How can a small protein grip a surface that offers exposed backbone, nonpolar side chains and positive charge side by side? That is the problem posed by this site on a bacterial N-acetyltransferase domain-containing protein, where an N-terminal tail and a strand edge lie beside a helical face. All structures and outcomes here come from computation, and no binding has been measured.

Target sequence: MRGLVIRAAGPDDVAALVALDSFAAPDNDRAASIARWVRGGQCICADFGGNPAGYAVMHSHFFGQPMLELVMVARAHRSIGVGTALIRHVQTLAGPVLWTSTNQSNHAMQSLLQKLGFRRSGIVEGLDEGDPELIYRLSR

Starting minibinder, 63 residues: RPLTADDFEEITFYRDKETGDIYLFLRDKDGTLTSVMFDSRDARGRTPEELVAEAIAQLNAAR

Computed backbone of the complex, before any changes:
């Protein structure tokens, strides 16, 4: 029997997280950001049988409240609930309130957030022209 | 050196009603959280005690 393990990422995880991240490229700063998030204790990774399946980034800099900044799921594992597992883990760490966001064009994440009990709290225009950022909040 | 259930201050369960997947949240005495998810097929017919033992075995194997 093999489970999906969700845990804090350590320095030895960085290379695998960069490799699974579809946004990471030589011409952007995502790899350096992942290393920084791991060093700062802000990165949570998902591991399936020793294979990295995804990661999440959380911080407490959304007006001093916990924010799920990013969820990245490896393409090979997108149908096995990795995103849900990462969000539930982060919610348990954050306590009674958790913020996150996604673009208006990202209907899959919007549906997942609604399923998990997040509610729309706002909209931010201007970060990506024509594709506003939707702000979501979970409270218990 | 190997983890046992006594290393965790709190162990809680959550079951996803749509999929039947079982989540274990294991918090140690320092407050560090680890979670383990078993899909419904792997969790089927298992007691809570068996799931805890398997989760801890997987954490030990990853160390």
């Amino acid at each position: 029997m093999r489970g999906l393990v969700i845990r804090a990422a350590g320095p030895d995880d960085v290379a695998a997280l960069v490799a699974l991240d579809s946004f990471a490229a030589p011409d952007n700063d995502r790899a350096a950001s992942i290393a920084r998030w791991v060093r700062g204790g802000q990165c949570i990774c998902a591991d399936f049988g020793g294979n990295p399946a995804g990661y999440a980034v959380m911080h407490s800099h959304f007006f001093g409240q916990p924010m799920l900044e990013l969820v990245m799921v490896a393409r090979a594992h997108r149908s096995i609930g990795v995103g849900t597992a990462l969000i539930r883990h982060v919610q348990t760490l954050a306590g009674p309130v958790l913020w996150t966001s996604t673009n208006q064009s990202n209907h899959a994440m919007q549906s997942l957030l609604q399923k998990l009990g997040f509610r729309r709290s706002g909209i931010v225009e201007g970060l990506d022209e024509g594709d506003p950022e939707l702000i979501y909040r979970l409270s218990r | 050196r190997p983890l046992t259930a006594d290393d965790f201050e709190e162990i809680t369960f959550y079951r996803d009603k749509e999929t039947g997947d079982i989540y274990l949240f294991l918090r140690d005495k320092d407050g560090t959280l680890t979670s383990v998810m078993f899909d419904s097929r792997d969790a089927r017919g298992r007691t809570p005690e068996e799931l805890v033992a398997e989760a801890i075995a997987q954490l030990n194997a990853a160390r």

The binder's third strand pairs with target Leu4 and Ile6, its sheet rests on the target helix bearing Arg88 and His89, and its helix meets the target's N-terminus. Each candidate is made from, and compared with, the best design so far, called the template.

## S35M/M37V

Binder Ser35 pairs with the backbone of target Ile6 and hydrogen-bonds to His89, while binder Met37 pairs with and rests against target Leu4. What does S35M/M37V do to this strand?

The candidate is predicted to be strongly deleterious. Backbone pairing survives, and Met35 touches target Ile6, Ala85 and His89, but the serine's bond to His89 and the packing on Leu4 are gone. Crowding at 35 or insufficient reach at 37 could be responsible.

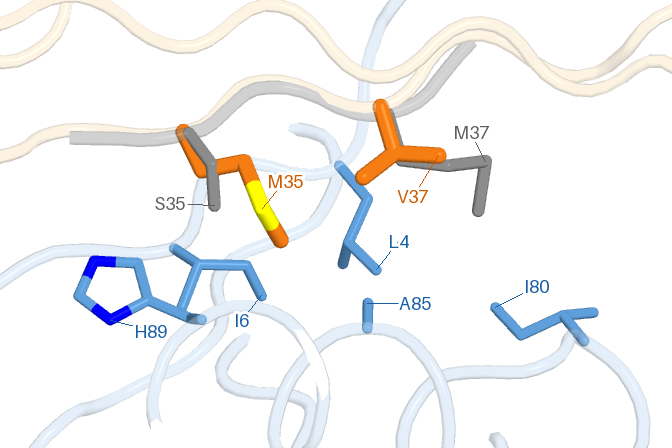
S35M/M37V, with old side chains in gray, new ones in orange, and target residues including Leu4, Ile6 and His89 in blue. Only one of the repeated predictions is pictured each time, with dashes for its possible hydrogen bonds; the text follows the consensus of the predictions, so the two can differ.

## S35Y/V36S

Next to binder Ser35, with its bonds to target Ile6 and His89, binder Val36 covers target Gly3. How does S35Y/V36S fare?

This pair is predicted to be strongly deleterious, and the candidate cannot be placed reliably on the target. Tyrosine may be too large for the serine's space, and Ser36 offers less nonpolar surface, but neither effect is isolated.

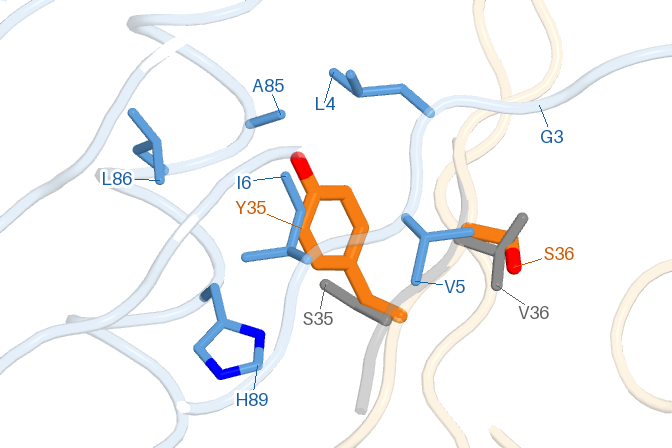
S35Y/V36S laid onto the template's pose, near target Gly3, Ile6 and His89.

## V36R/E54D

Binder Val36 lies against target Gly3, and Glu54 in the binder's helix against target Met1. What follows from V36R/E54D?

The predicted effect is strongly deleterious. No trustworthy bound arrangement emerges, so there are no contacts to interpret. A long, charged arginine plausibly fits poorly so close to the target backbone, though the shorter acid may contribute.

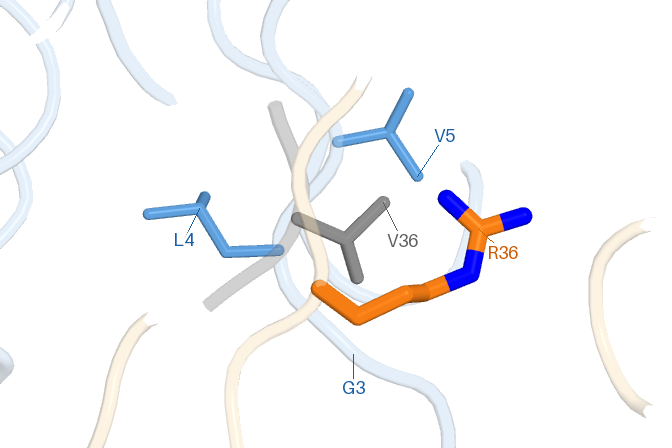
V36R beside target Gly3, Leu4 and Val5.

## M37Y

Binder Met37 meets target Leu4 with both backbone and side chain. What happens when M37Y puts a ring there?

The replacement is predicted to be neutral, and the template stays. Tyr37 keeps both Leu4 contacts and reaches target Gly81 and Ala85, while binder Tyr14 loses touch with target Arg88. There seems to be room for a ring, with local gains perhaps offset by losses elsewhere.

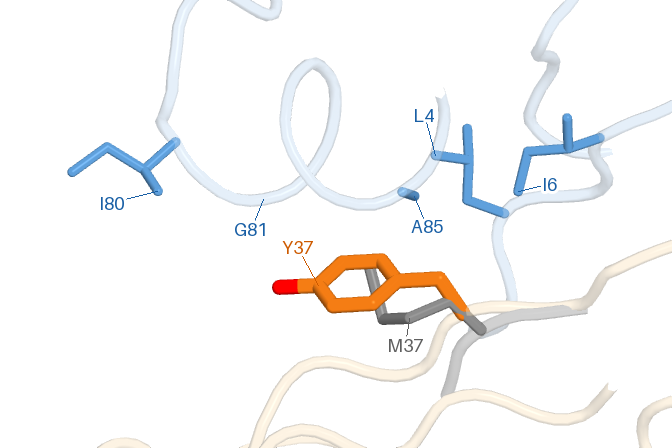
M37Y among target Leu4, Gly81 and Ala85.

## M37L

Does branching matter where binder Met37 lies against target Leu4? M37L substitutes a shorter, forked hydrophobic side chain.

Leucine is predicted to be deleterious. It retains the pairing and packing with Leu4, so local contacts do not explain the result, although binder Phe38 loses target Arg2. Methionine and tyrosine may suit this space because they reach farther than leucine or valine.

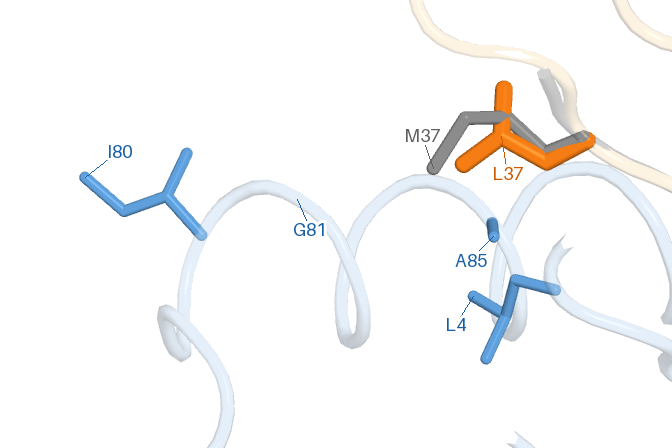
M37L with target Leu4, Ile80, Gly81 and Ala85.

## D16G/E18F

Glu18, in a binder loop, forms a salt bridge with target Lys115, which Asp16 on the binder's first strand only grazes. How does D16G/E18F compare?

Removing both acids is predicted to be deleterious. Gly16 has no lasting target contact, and Phe18 hardly reaches the lysine. The lost charge pairing is a likely cause, though glycine might also loosen the strand.

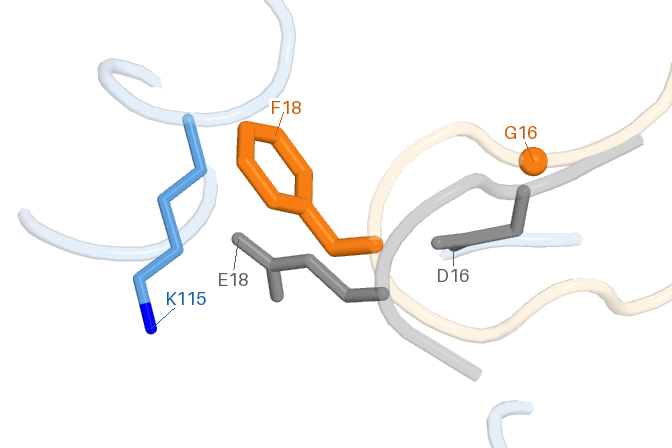
D16G/E18F near target Lys115.

## L59P

Leu59, late in the binder's helix, leans on target Val5. What is the effect of L59P?

Proline is predicted to be neutral and is not carried forward. It makes no persistent target contact, but binder Gln58 now touches Val5, and binder Asp16 pairs with target Arg88. Proline usually disrupts helices; these new contacts and the nearby chain end may limit the cost.

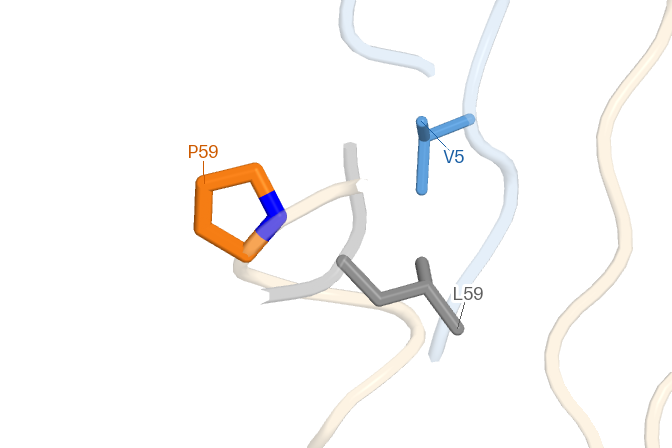
L59P next to target Val5.

## L33P/L59F

Leu33 on the binder's third strand nestles against target His89, Thr92 and Leu93, while binder Leu59 touches target Val5. What comes of L33P/L59F?

Together they are predicted to be deleterious. Pro33 keeps His89 and Leu93 but loses Thr92, and Phe59 lies against target Arg7 instead of Val5. Proline covers less surface and suits strands poorly, making it the likelier culprit, but phenylalanine may share the blame.

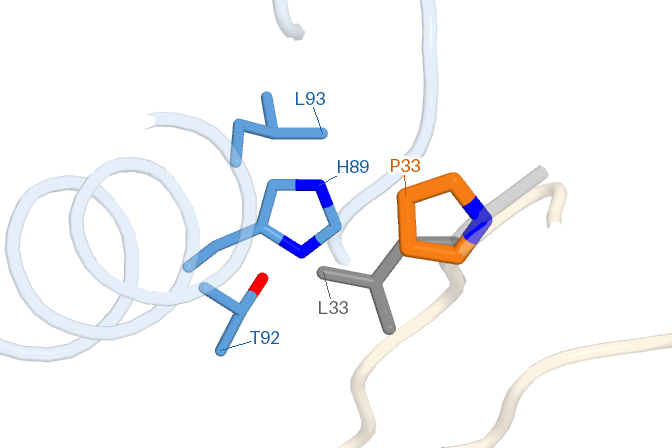
L33P facing target His89, Thr92 and Leu93.

## Y14E

Tyr14 on the binder's first strand lies along target Arg88 and hydrogen-bonds to it. How does trading the ring for a charge, Y14E, turn out?

The replacement is predicted to be strongly beneficial, and this candidate becomes the template. Glu14 forms a salt bridge with Arg88, as does binder Asp16, and binder Leu51 gains contact with target Met1. Arginine's broad, positive tip can engage neighboring carboxylates together, which probably suits it better than a neutral ring does.

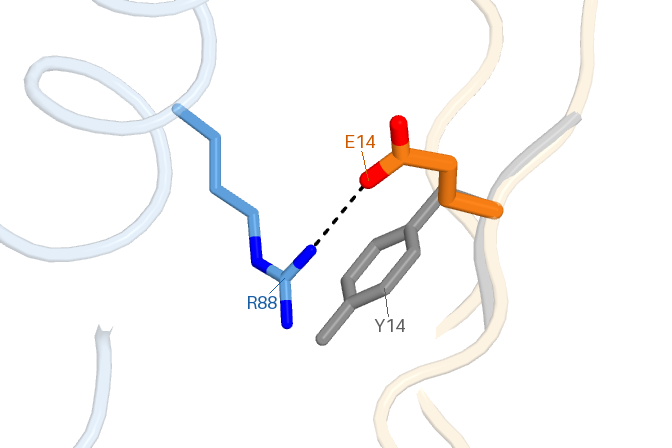
Y14E opposite target Arg88.

## E14A/Q58Y

Binder Glu14 now pairs with target Arg88. In the helix, binder Gln58 hydrogen-bonds to the backbone of target Met1 and Gly3 and touches Arg2. Where does E14A/Q58Y lead?

The combination is predicted to be deleterious. Ala14 scarcely reaches Arg88, and binder Asp16 also loses its bridge to that arginine. Tyr58 covers target Met1, Gly3 and Val5 without the former hydrogen bonds. Dismantling the charge pairs probably matters, although the tyrosine's share is unknown.

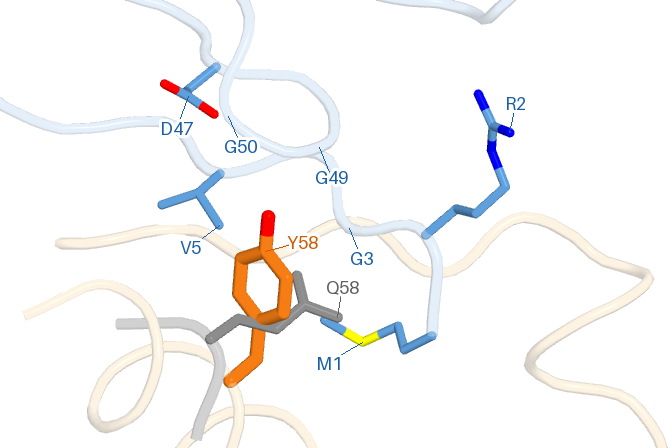
Q58Y near target Met1, Arg2, Gly3 and Val5.

## Q58E

The amide of binder Gln58 bonds to the backbone of target Met1 and Gly3. What if Q58E makes it an acid of similar shape?

The prediction is neutral, leaving the template unchanged. Glu58 rests against target Arg2 and Gly3 but lacks the hydrogen bonds, as expected of a carboxylate with no hydrogen to donate. Attraction to Arg2 might compensate, though no salt bridge appears, or glutamine's bonds may be worth little.

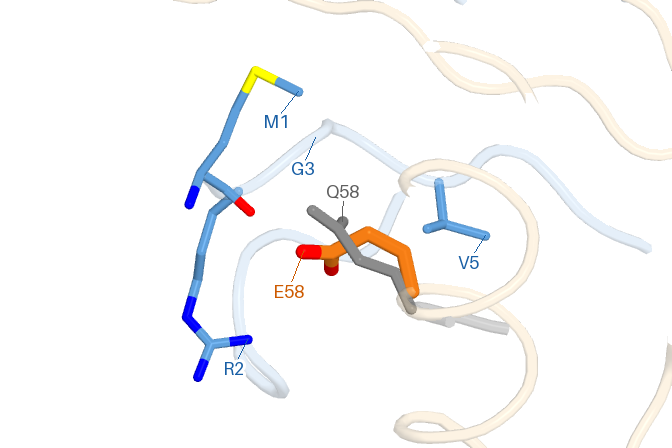
Q58E alongside target Met1, Arg2 and Gly3.

## Q58N

Q58N keeps the amide that binder Gln58 offers to target Met1 and Gly3, on a side chain one carbon shorter. Does length matter?

Asparagine is predicted to be beneficial and joins Glu14 in the template. It preserves the hydrogen bonds and the contact with target Arg2, while binder Glu54 gains a bond to the backbone of Met1 and binder Leu51 leaves that residue. The shorter amide may hold the target's tail in a better position while giving up less flexibility.

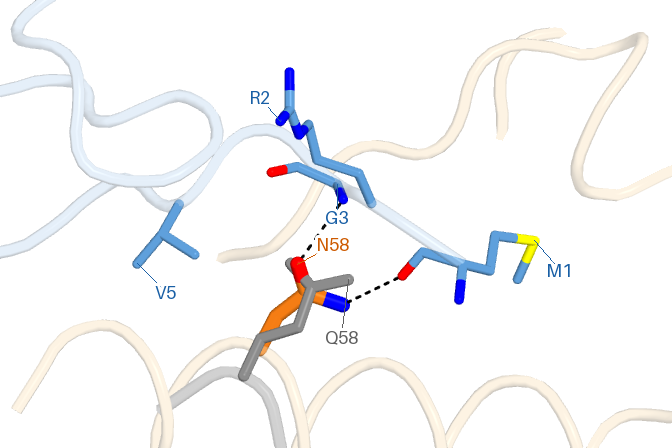
Q58N alongside target Met1, Arg2 and Gly3.

## E18D

Binder Glu18 both touches target Lys115 and pairs with its charge. What does the same shortening do here, in E18D?

This candidate is predicted to be neutral, so Glu18 stays. Asp18 maintains the packing and the salt bridge, suggesting that charge matters more than length when a loop faces a flexible lysine.

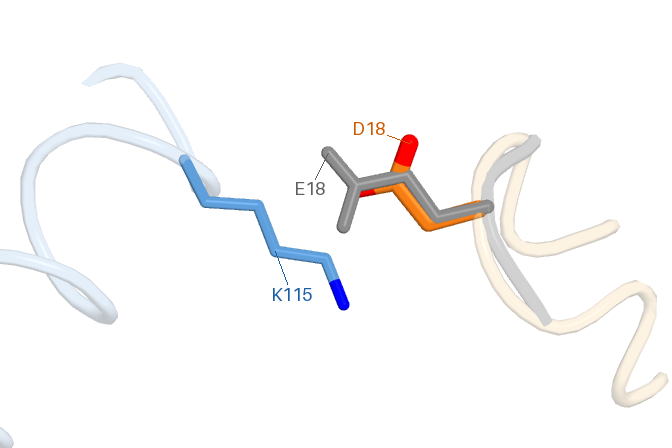
E18D beside target Lys115.

## D39S/L59I

Asp39 sits in a binder loop with no regular target partner, and binder Leu59 contacts target Val5. How does the template respond to D39S/L59I?

The pair is predicted to be beneficial, and both replacements are carried forward. Ser39 also lacks a partner, and Ile59 only brushes Val5, against which binder Ala62 now settles. The helix end may sit better, or removing the loop's charge may help; the contacts cannot assign the credit.

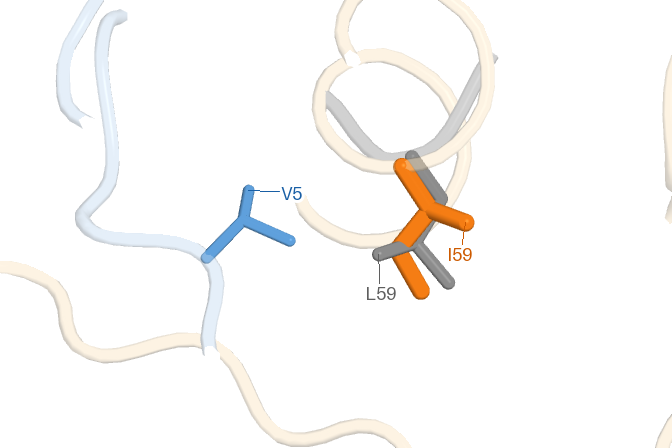
L59I next to target Val5.

## A43R

Ala43, in a binder loop, is just within reach of target Met1. What does the longer, charged side chain of A43R bring?

Arginine is predicted to be deleterious. Its contact with Met1 is equally marginal, so the interface offers no clear explanation. Added positive charge may be unwelcome near the target's N-terminus and Arg2.

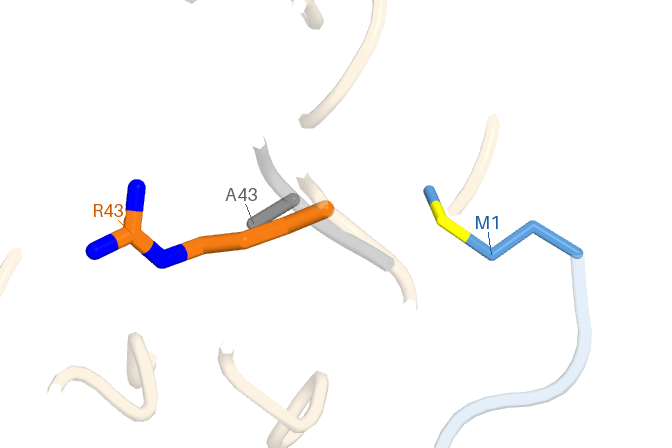
A43R near target Met1.

## V36S/N58F

Binder Val36 covers target Gly3, and binder Asn58 bonds to the backbone of target Met1 and Gly3. What happens when V36S/N58F reverses their polar and nonpolar characters?

A strongly deleterious effect is predicted. Ser36 hydrogen-bonds to the backbone of target Leu4, while binder Met37 loses its pairing there. Phe58 lies over the target's tail without hydrogen bonds, and binder Phe38 loses target Arg2 and Gly3. Serine may compete for the strand edge, or the new ring may displace the tail.

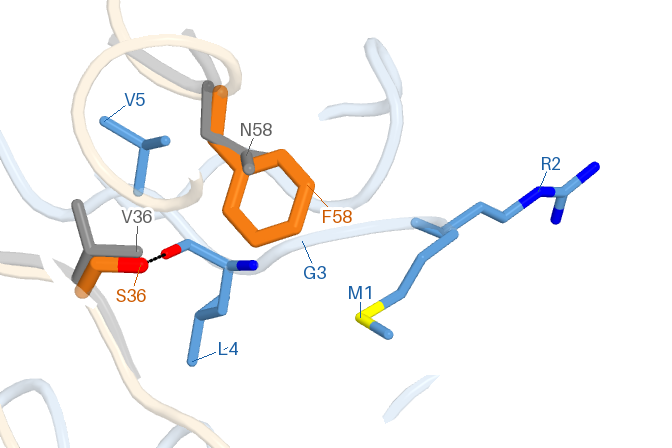
V36S/N58F along target Met1 through Val5.

## R46M/E49A

In the template, loop residue Arg46 only skims target Met1, and Glu49 in the binder's helix has no consistent target contact. What results from R46M/E49A?

The replacements are predicted to be neutral and are not retained. Met46 settles against Met1, while Ala49 remains uninvolved. Extra nonpolar contact with a probably mobile chain end may add little.

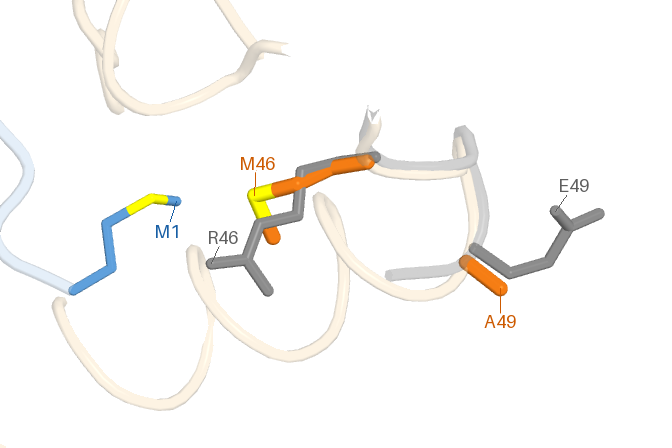
R46M/E49A with target Met1.

## The resulting design

The best design overall is the template carrying Y14E/D39S/Q58N/L59I. Relative to the start, this set is predicted to be strongly beneficial, and the interface is modelled with confidence.

Final sequence: RPLTADDFEEITFERDKETGDIYLFLRDKDGTLTSVMFSSRDARGRTPEELVAEAIANINAAR

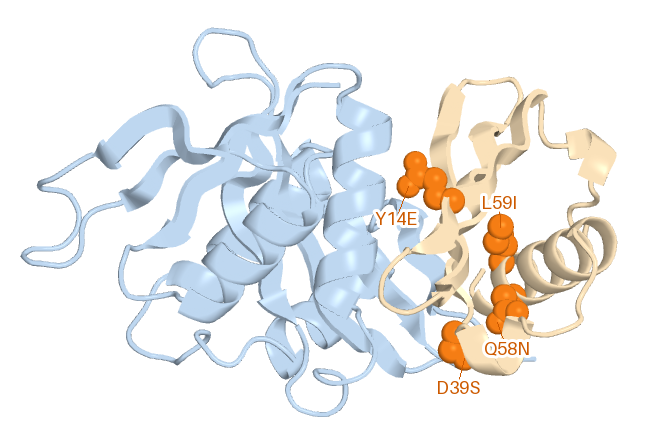
The final complex, with the target in pale blue, the binder in pale orange and the side chains of Y14E/D39S/Q58N/L59I as orange spheres.

## What this target wants

The predictions favor a binder strand paired with target Leu4 and Ile6, with a small polar Ser35 facing target His89, a nonpolar Val36 over target Gly3, and methionine or tyrosine at binder position 37. Binder Tyr23, Phe25 and Leu33 cover the target helix, and binder Phe38 covers the tail, although none is tested alone.

They also favor acids at binder positions 14, 16 and 18, opposite target Arg88 and Lys115. Glutamate at 14 gives the largest predicted gain, and either acid serves at 18. At binder position 58, a short amide that bonds to the tail's backbone does best, while position 59 appears more forgiving.

The predictions argue against leucine at binder position 37 and arginine at 43. With less certainty, because these replacements come in pairs, they also discourage bulk at 35, polar or charged residues at 36, proline at 33, aromatic rings at 58 and removal of the acidic patch.